Side-chain edits in a minibinder against a Pseudomonas PAAR domain-containing protein

This site on a PAAR domain-containing protein from Pseudomonas mixes aromatic and aliphatic side chains with acidic, basic and amide groups across helices, strands and loops. A binder has to cover the nonpolar surface while leaving nearby polar groups either paired or open to water. The starting design is an 85-residue minibinder that meets the site mainly through its strands.

Target sequence: MNAPPLPLYTNEVSPEFLCRLDDSPFTEEQLAGFDNEVMAIIHLQQAYTEEHRPYAIYRVATEGSQTRYGGVIQQAAAPLVFTLDNGQKVTAAQKGDYVVYADGGTAQIITGAGEGDNDLALVGSRLCNGDEIINTLQGSYLLVAREGVSMAEDFLPSIEGAETNE

Starting binder sequence: RDERIVFVLDFEGRRYLVAVDEDDPDDIEVFVLRSGTAELLDRVRAGGEPAQVLARRDEDGNIIIYILYKDRNGDPKAVKVLIPR

Predicted structure:
Amino acid sequence: MNAPPLPLYTNEVSPEFLCRLDDSPFTEEQLAGFDNEVMAIIHLQQAYTEEHRPYAIYRVATEGSQTRYGGVIQQAAAPLVFTLDNGQKVTAAQKGDYVVYADGGTAQIITGAGEGDNDLALVGSRLCNGDEIINTLQGSYLLVAREGVSMAEDFLPSIEGAETNE
Amino acid sequence: RDERIVFVLDFEGRRYLVAVDEDDPDDIEVFVLRSGTAELLDRVRAGGEPAQVLARRDEDGNIIIYILYKDRNGDPKAVKVLIPR
Repeated sequence: MNAPPLPLYTNEVSPEFLCRLDDSPFTEEQLAGFDNEVMAIIHLQQAYTEEHRPYAIYRVATEGSQTRYGGVIQQAAAPLVFTLDNGQKVTAAQKGDYVVYADGGTAQIITGAGEGDNDLALVGSRLCNGDEIINTLQGSYLLVAREGVSMAEDFLPSIEGAETNE
Repeated sequence: RDERIVFVLDFEGRRYLVAVDEDDPDDIEVFVLRSGTAELLDRVRAGGEPAQVLARRDEDGNIIIYILYKDRNGDPKAVKVLIPR
């Protein structure tokens, strides 16, 4: 029996995962150890996260990400490199990068996180042929969608119809 | 050079990355994600791994990024990174 390959991460996460994104890493006793300036900012953040709870995440795609029609991102050009648990390094993908199929064909990534996020490609990004990125090799860099907070206008825009940008 | 990103912060429409140096985990680096690059803004030393990252804009228009951590005794500490206007 062979060892399993490296884990592949998706945007599918439990409600518990979403709930814990905003958990304080400090106990109440430890929080009392911060000065007033820091405590004021912690309280503002707590009020923000209580009002705007996470409902989804979107992970950054990388070299090695797979697509629904069986493609793989072989070369990526975004200005971020991740070191995986096994020491392997993979580059983040961006809009304009190509996915390669088993027959040697390619398709270009045409949606991503938006210009303000360097057009980083995400799990859920669409390709010019209607394909979609479905996973990634890195799990730590993610974008969080929150109730009542709009994503950028050019964040994962709809291709199939006239929708508001989010 | 060989950094591990430990936090991604969205503040006022920009992404800030907080990373630890894999060779020296007390060495904390703060980047902003810009078109075509991740630009290093500052490097600070902390006596522990970052546990929480927060930001605000001060009265002078500077951005202050607070990196909160637990020191070797488990006591909560903060370091600040000031990003001028």

All structures and effects on binding described here come from a model's assessment of the interface, and none is measured. Each variant is made from the current lead and compared with it, and edits always refer to binder positions.

Variant 1. L68Y is predicted to weaken binding greatly, so the starting design remains the lead. Leu68, on the binder's sixth strand, rests against a hydrophobic cluster formed by target Phe26, Phe34, Val38 and Ile42. With tyrosine there, the model cannot place the binder reliably. The cluster may lack room for the ring or a partner for its hydroxyl.

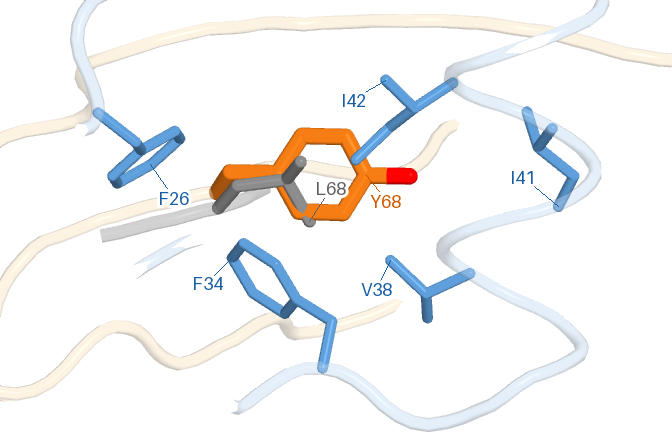
L68Y is shown near target Phe26, Phe34, Val38 and Ile42, with the old side chain in gray, the new one in orange and target residues in blue. Here and below, any dashes link polar atoms that lie close in one sampled model; the text goes by what most predictions agree on, which may be fewer bonds.

Variant 2. Q52F gives a poorer predicted binder and is dropped. Gln52, on the binder's fifth strand, lies against target Pro25, and phenylalanine does the same. Aromatic rings often pair well with proline, but this one finds no additional partner, and the contacts do not explain the decline.

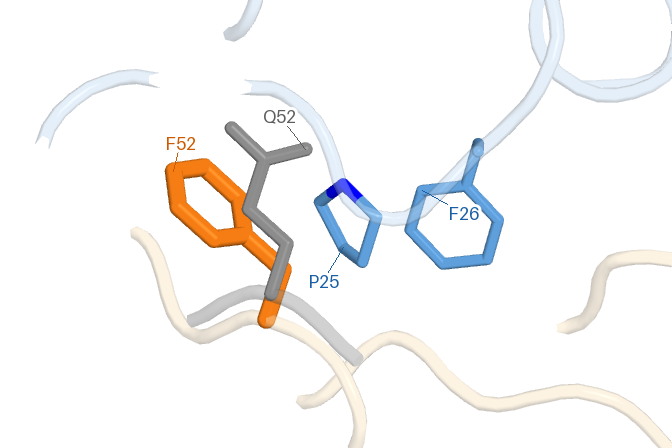
Q52F is shown beside target Pro25 and Phe26.

Variant 3. D2F+E22R+L68I is far less likely to bind, by the model, and is not kept. Binder loop position 2 trades a salt bridge with target Lys89 for contact with Leu80. In another loop, binder Glu22 only grazes target Thr83, whereas arginine lies against it and hydrogen bonds to the backbone of Leu84 and Asp85. Isoleucine at 68 keeps target Phe26 and Phe34 but loses Val38 and Ile42, and binder Lys70 loses its hydrogen bond to the target Pro25 backbone. Thinner coverage of the hydrophobic cluster is a plausible cause, although no edit is isolated.

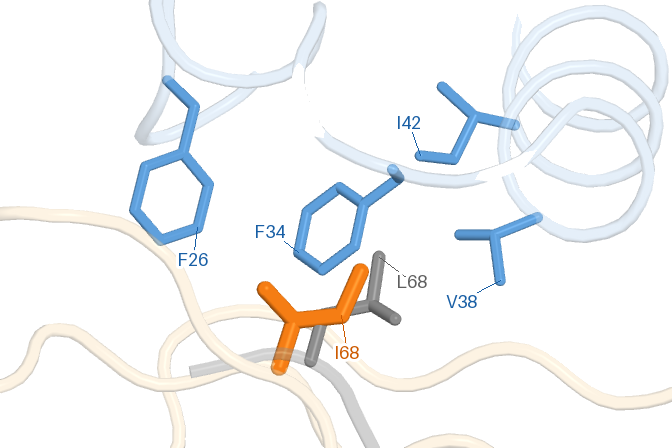
L68I is shown among target Phe26, Phe34, Val38 and Ile42.

Variant 4. V8A leaves predicted binding essentially unchanged, and the lead keeps valine. Both side chains touch target Tyr141 from the binder's first strand, which suggests that a small nonpolar group is enough for this contact.

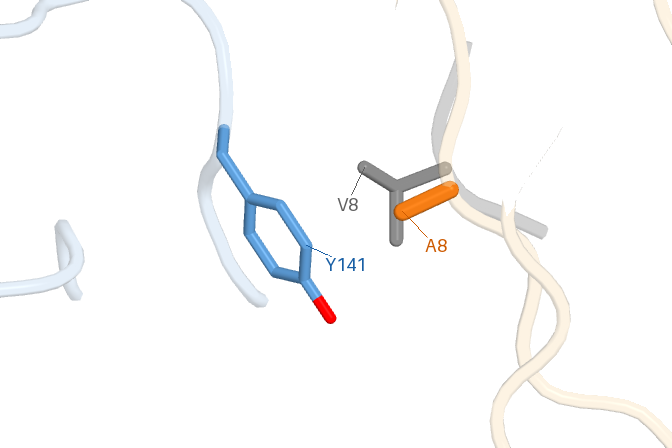
V8A is shown next to target Tyr141.

Variant 5. R15L is predicted to strengthen binding, and this variant becomes the current lead. Arg15, on the binder's second strand, forms a salt bridge with target Asp117 and touches Leu143. Leucine stays against Asp117 and reaches target Leu120 in place of Leu143. Elsewhere, binder Ile5 gains contact with target Leu80, and binder Glu22 pairs with target Lys89. Binder Leu17 loses target Tyr141, however, and binder Asp10 ends up near the like charge of Asp117. Exposed salt bridges compete with water, so the new nonpolar contact and the accompanying shifts may be worth more than the lost charge pair.

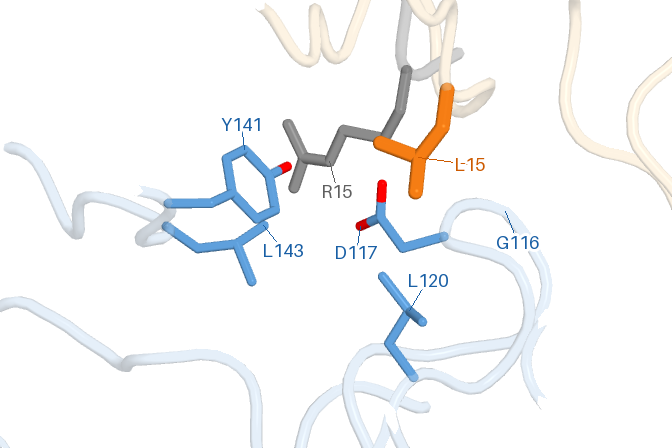
R15L is shown with target Asp117, Leu120, Tyr141 and Leu143.

Variant 6. G13A+L15H+Y66M is a much poorer predicted binder than the current lead and is set aside. Binder loop position 13 stays at the fringe, near target Gly116. Histidine at 15 hydrogen bonds to target Asp117 and touches Leu143, but gives up Leu120. On the sixth strand, methionine at 66 touches target Val38 and Ile41 but lacks the tyrosine's hydrogen bond to Glu37. The salt bridge from binder Glu22 to target Lys89 also disappears. Any of these losses could contribute.

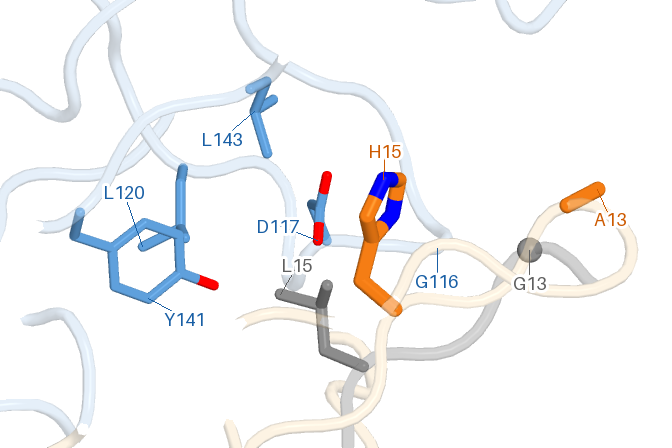
L15H and G13A are shown near target Gly116, Asp117, Leu120 and Leu143.

Variant 7. With Q52M+K77A+K80H, predicted binding weakens sharply, and the lead stands. Methionine at 52 extends contact from target Pro25 to Ser24 and Phe26, while binder position 77 remains peripheral. Lys80, on the binder's seventh strand, forms a salt bridge with target Glu37, whereas the shorter, mostly neutral histidine has no stable partner. Binder Lys70 and Ala78 also lose target Gln30 and Val38, respectively, though Ala78 gains Phe34. The broken salt bridge may matter, but its effect cannot be separated from the rest.

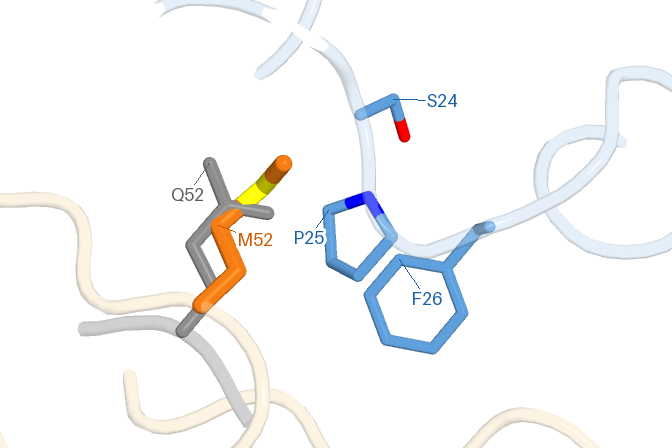
Q52M is shown alongside target Ser24, Pro25 and Phe26.

Variant 8. By the model, L15K+R34N+Y69D is less likely to bind, and it is not carried forward. Lysine at 15 restores a salt bridge with target Asp117 but does not touch Leu120. Binder positions 34 and 69 hardly reach the target before or after. Binder Glu22 loses its pairing with target Lys89, and binder Pro76 slips off target Phe26. The result fits a preference for nonpolar contact at 15, though the other edits may share the responsibility.

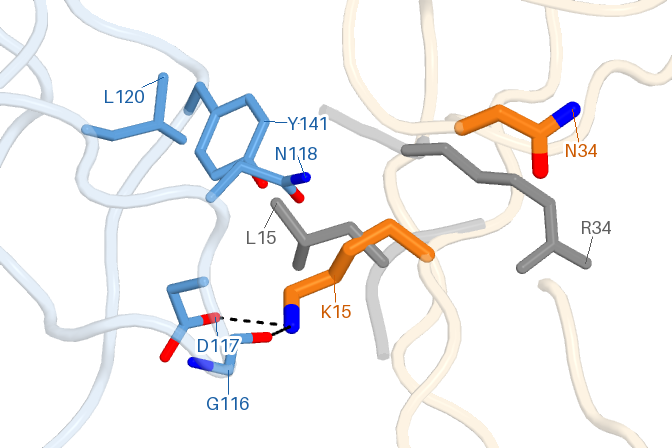
L15K and R34N are shown with target Asp117, Asn118 and Leu120.

Variant 9. G36V+A51L+Y69F is predicted to weaken binding substantially and is discarded. Ala51, on the binder's fifth strand, fits against target Pro25 and Phe26, yet the larger leucine only brushes Pro25. Binder positions 36 and 69 stay marginal. Farther away, binder Val6 and Leu41 gain contacts, while binder Ile5 and Leu15 lose target Leu80 and Leu120, respectively. Extra bulk at 51 may shift how the binder sits, but that edit is not tested alone.

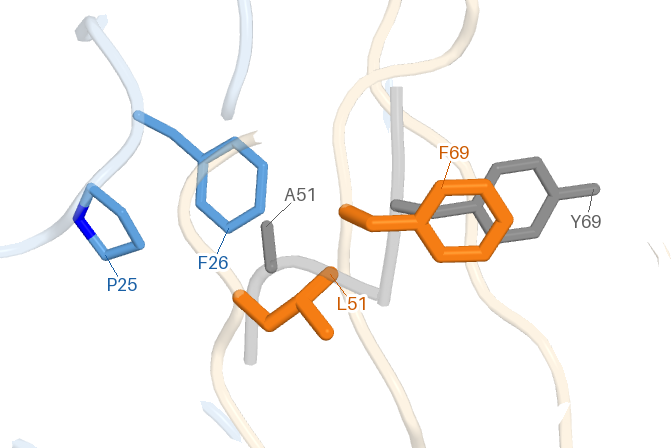
A51L and Y69F are shown near target Pro25 and Phe26.

Variant 10. L54F+L68R+K70H yields a far poorer predicted binder, leaving the lead unchanged. In the lead, binder Leu54 covers target Ile41, Ile42 and Gln45, and binder Leu68 occupies the hydrophobic cluster. Binder Lys70 lies along target Phe26 and Gln30 and hydrogen bonds to the Pro25 backbone. The variant has no dependable bound arrangement from which to read new contacts. Burying arginine's charge in the cluster is probably costly, although the other edits also alter interface residues.

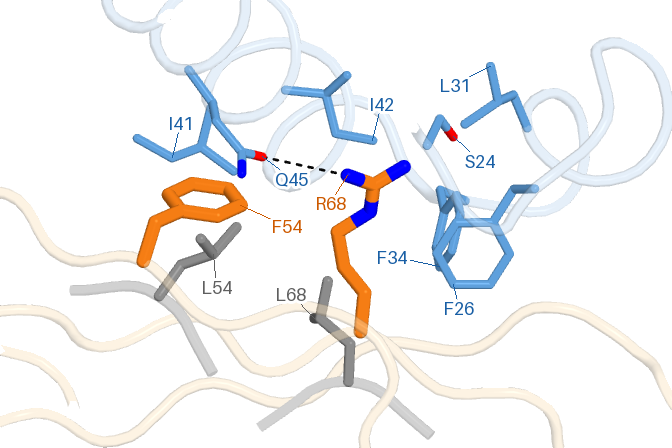
L68R and L54F are shown with target Phe26, Phe34, Ile41, Ile42 and Gln45.

Variant 11. G36R makes no appreciable difference to predicted binding, so the current lead is retained. Glycine in this binder loop skims target Pro79 and Asn118, and arginine skims Pro79 and Gln94. The position appears open enough to accept a long, charged side chain without giving it a firm partner.

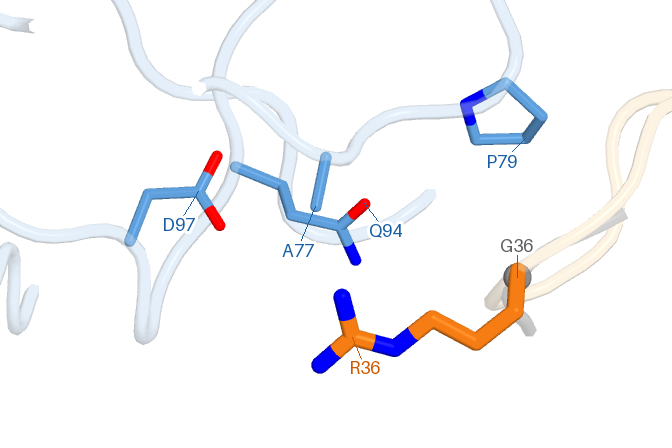
G36R is shown near target Ala77, Pro79, Gln94 and Asp97.

Variant 12. L68F+P76I+A78F is much less likely to bind, by the model, and is dropped. In the lead, the binder's seventh strand helps Leu68 cover the cluster: Pro76 meets target Phe26, Gln30, Gly33 and Phe34, and binder Ala78 meets target Val38. With all three side chains enlarged, the model finds no convincing complex. Overcrowding is a reasonable inference, and replacing proline may also alter the backbone.

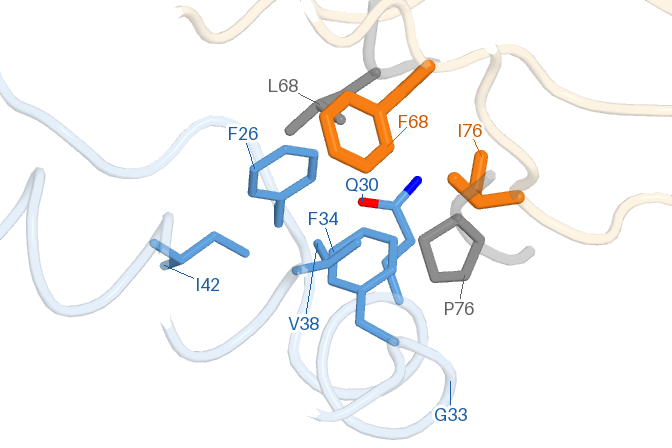
L68F and P76I are shown among target Phe26, Gln30, Phe34, Val38 and Ile42.

Variant 13. L54F on its own is predicted to weaken binding, and leucine stays. From the binder's fifth strand, phenylalanine touches the same target residues as leucine: Ile41, Ile42 and Gln45. The contacts therefore offer no explanation, though a flat, rigid ring may fit this helical surface less closely.

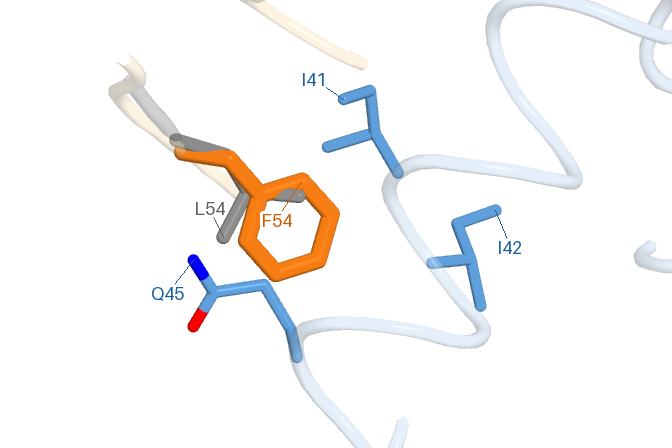
L54F is shown against target Ile41, Ile42 and Gln45.

Variant 14. I5V+G36R+T37R is a better predicted binder and becomes the current lead. On the binder's first strand, valine at 5 keeps the isoleucine's contact with target Leu80. Both loop arginines only graze target Pro79, as the residues they replace do. These contacts do not account for the gain. G36R alone makes little difference in variant 11, which points to I5V, T37R or some combination of the edits.

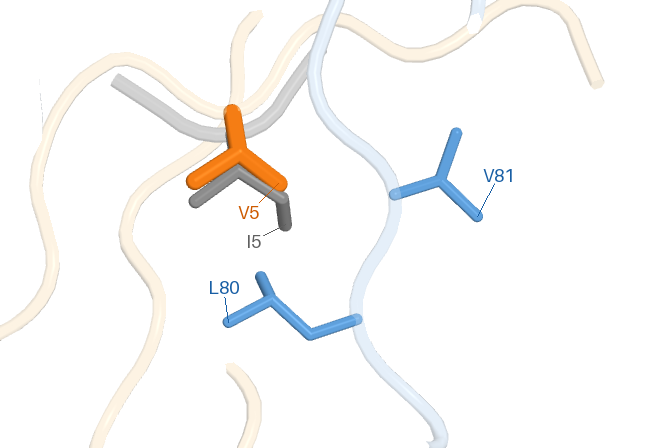
I5V is shown beside target Leu80 and Val81.

Variant 15. L33F+Y66P+A78G is predicted to weaken binding severely and is not adopted. In the lead, Leu33 on the binder's third strand touches target Pro79 and Asn118. Binder Tyr66 hydrogen bonds to target Glu37 and rests on Ile41, and binder Ala78 touches target Val38. The edited binder cannot be positioned with confidence. Proline lacks both the tyrosine hydroxyl and a backbone amide hydrogen, and glycine adds flexibility, so the edits may disturb the binder's strands as well as its contacts.

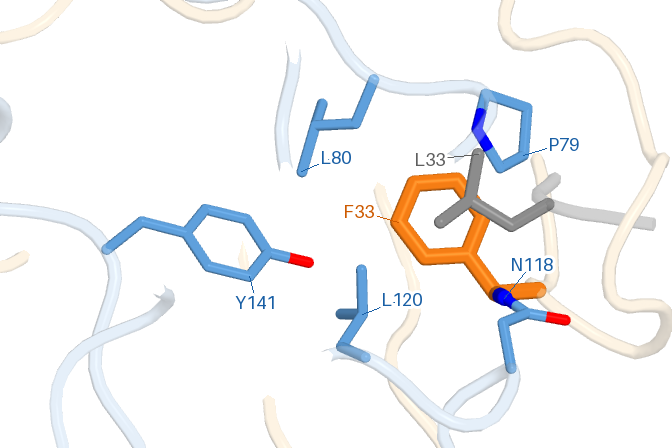
L33F is shown with target Pro79, Leu80, Asn118, Leu120 and Tyr141.

The best design overall is variant 14, which carries I5V+R15L+G36R+T37R relative to the start. It is a better predicted binder than the starting design, and its interface is modelled with confidence.

Final binder sequence: RDERVVFVLDFEGRLYLVAVDEDDPDDIEVFVLRSRRAELLDRVRAGGEPAQVLARRDEDGNIIIYILYKDRNGDPKAVKVLIPR

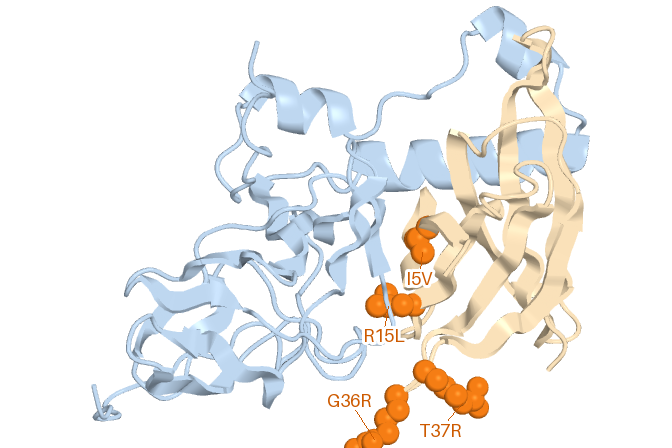
The whole final complex is shown with the target in pale blue, the binder in pale orange and the side chains that differ from the start as orange spheres.

For this target, the predictions favor compact nonpolar side chains over the hydrophobic surface. Binder Leu68 sits on target Phe26, Phe34, Val38 and Ile42, and binder Leu54 on target Ile41, Ile42 and Gln45, supported by the binder's small Ala51, Pro76 and Ala78. Around them, the favored designs keep polar partners: binder Arg56, Tyr66 and Lys80 for target Glu37, and binder Lys70 for the target Pro25 backbone. None of these supporting or polar residues is tested singly.

Near target Asp117 and Leu120, the predictions favor leucine over arginine at binder position 15, even at the cost of a salt bridge. Small aliphatic residues serve at binder positions 5 and 8, facing target Leu80 and Tyr141, and the peripheral loop at 36 and 37 accepts arginine. The clearest things to avoid are the aromatic replacements tried at binder positions 52, 54 and especially 68. On the less direct evidence of combined edits, the predictions also disfavor charge or extra bulk against the hydrophobic cluster, loss of the partners of target Glu37, and new proline or glycine residues in the contacting strands.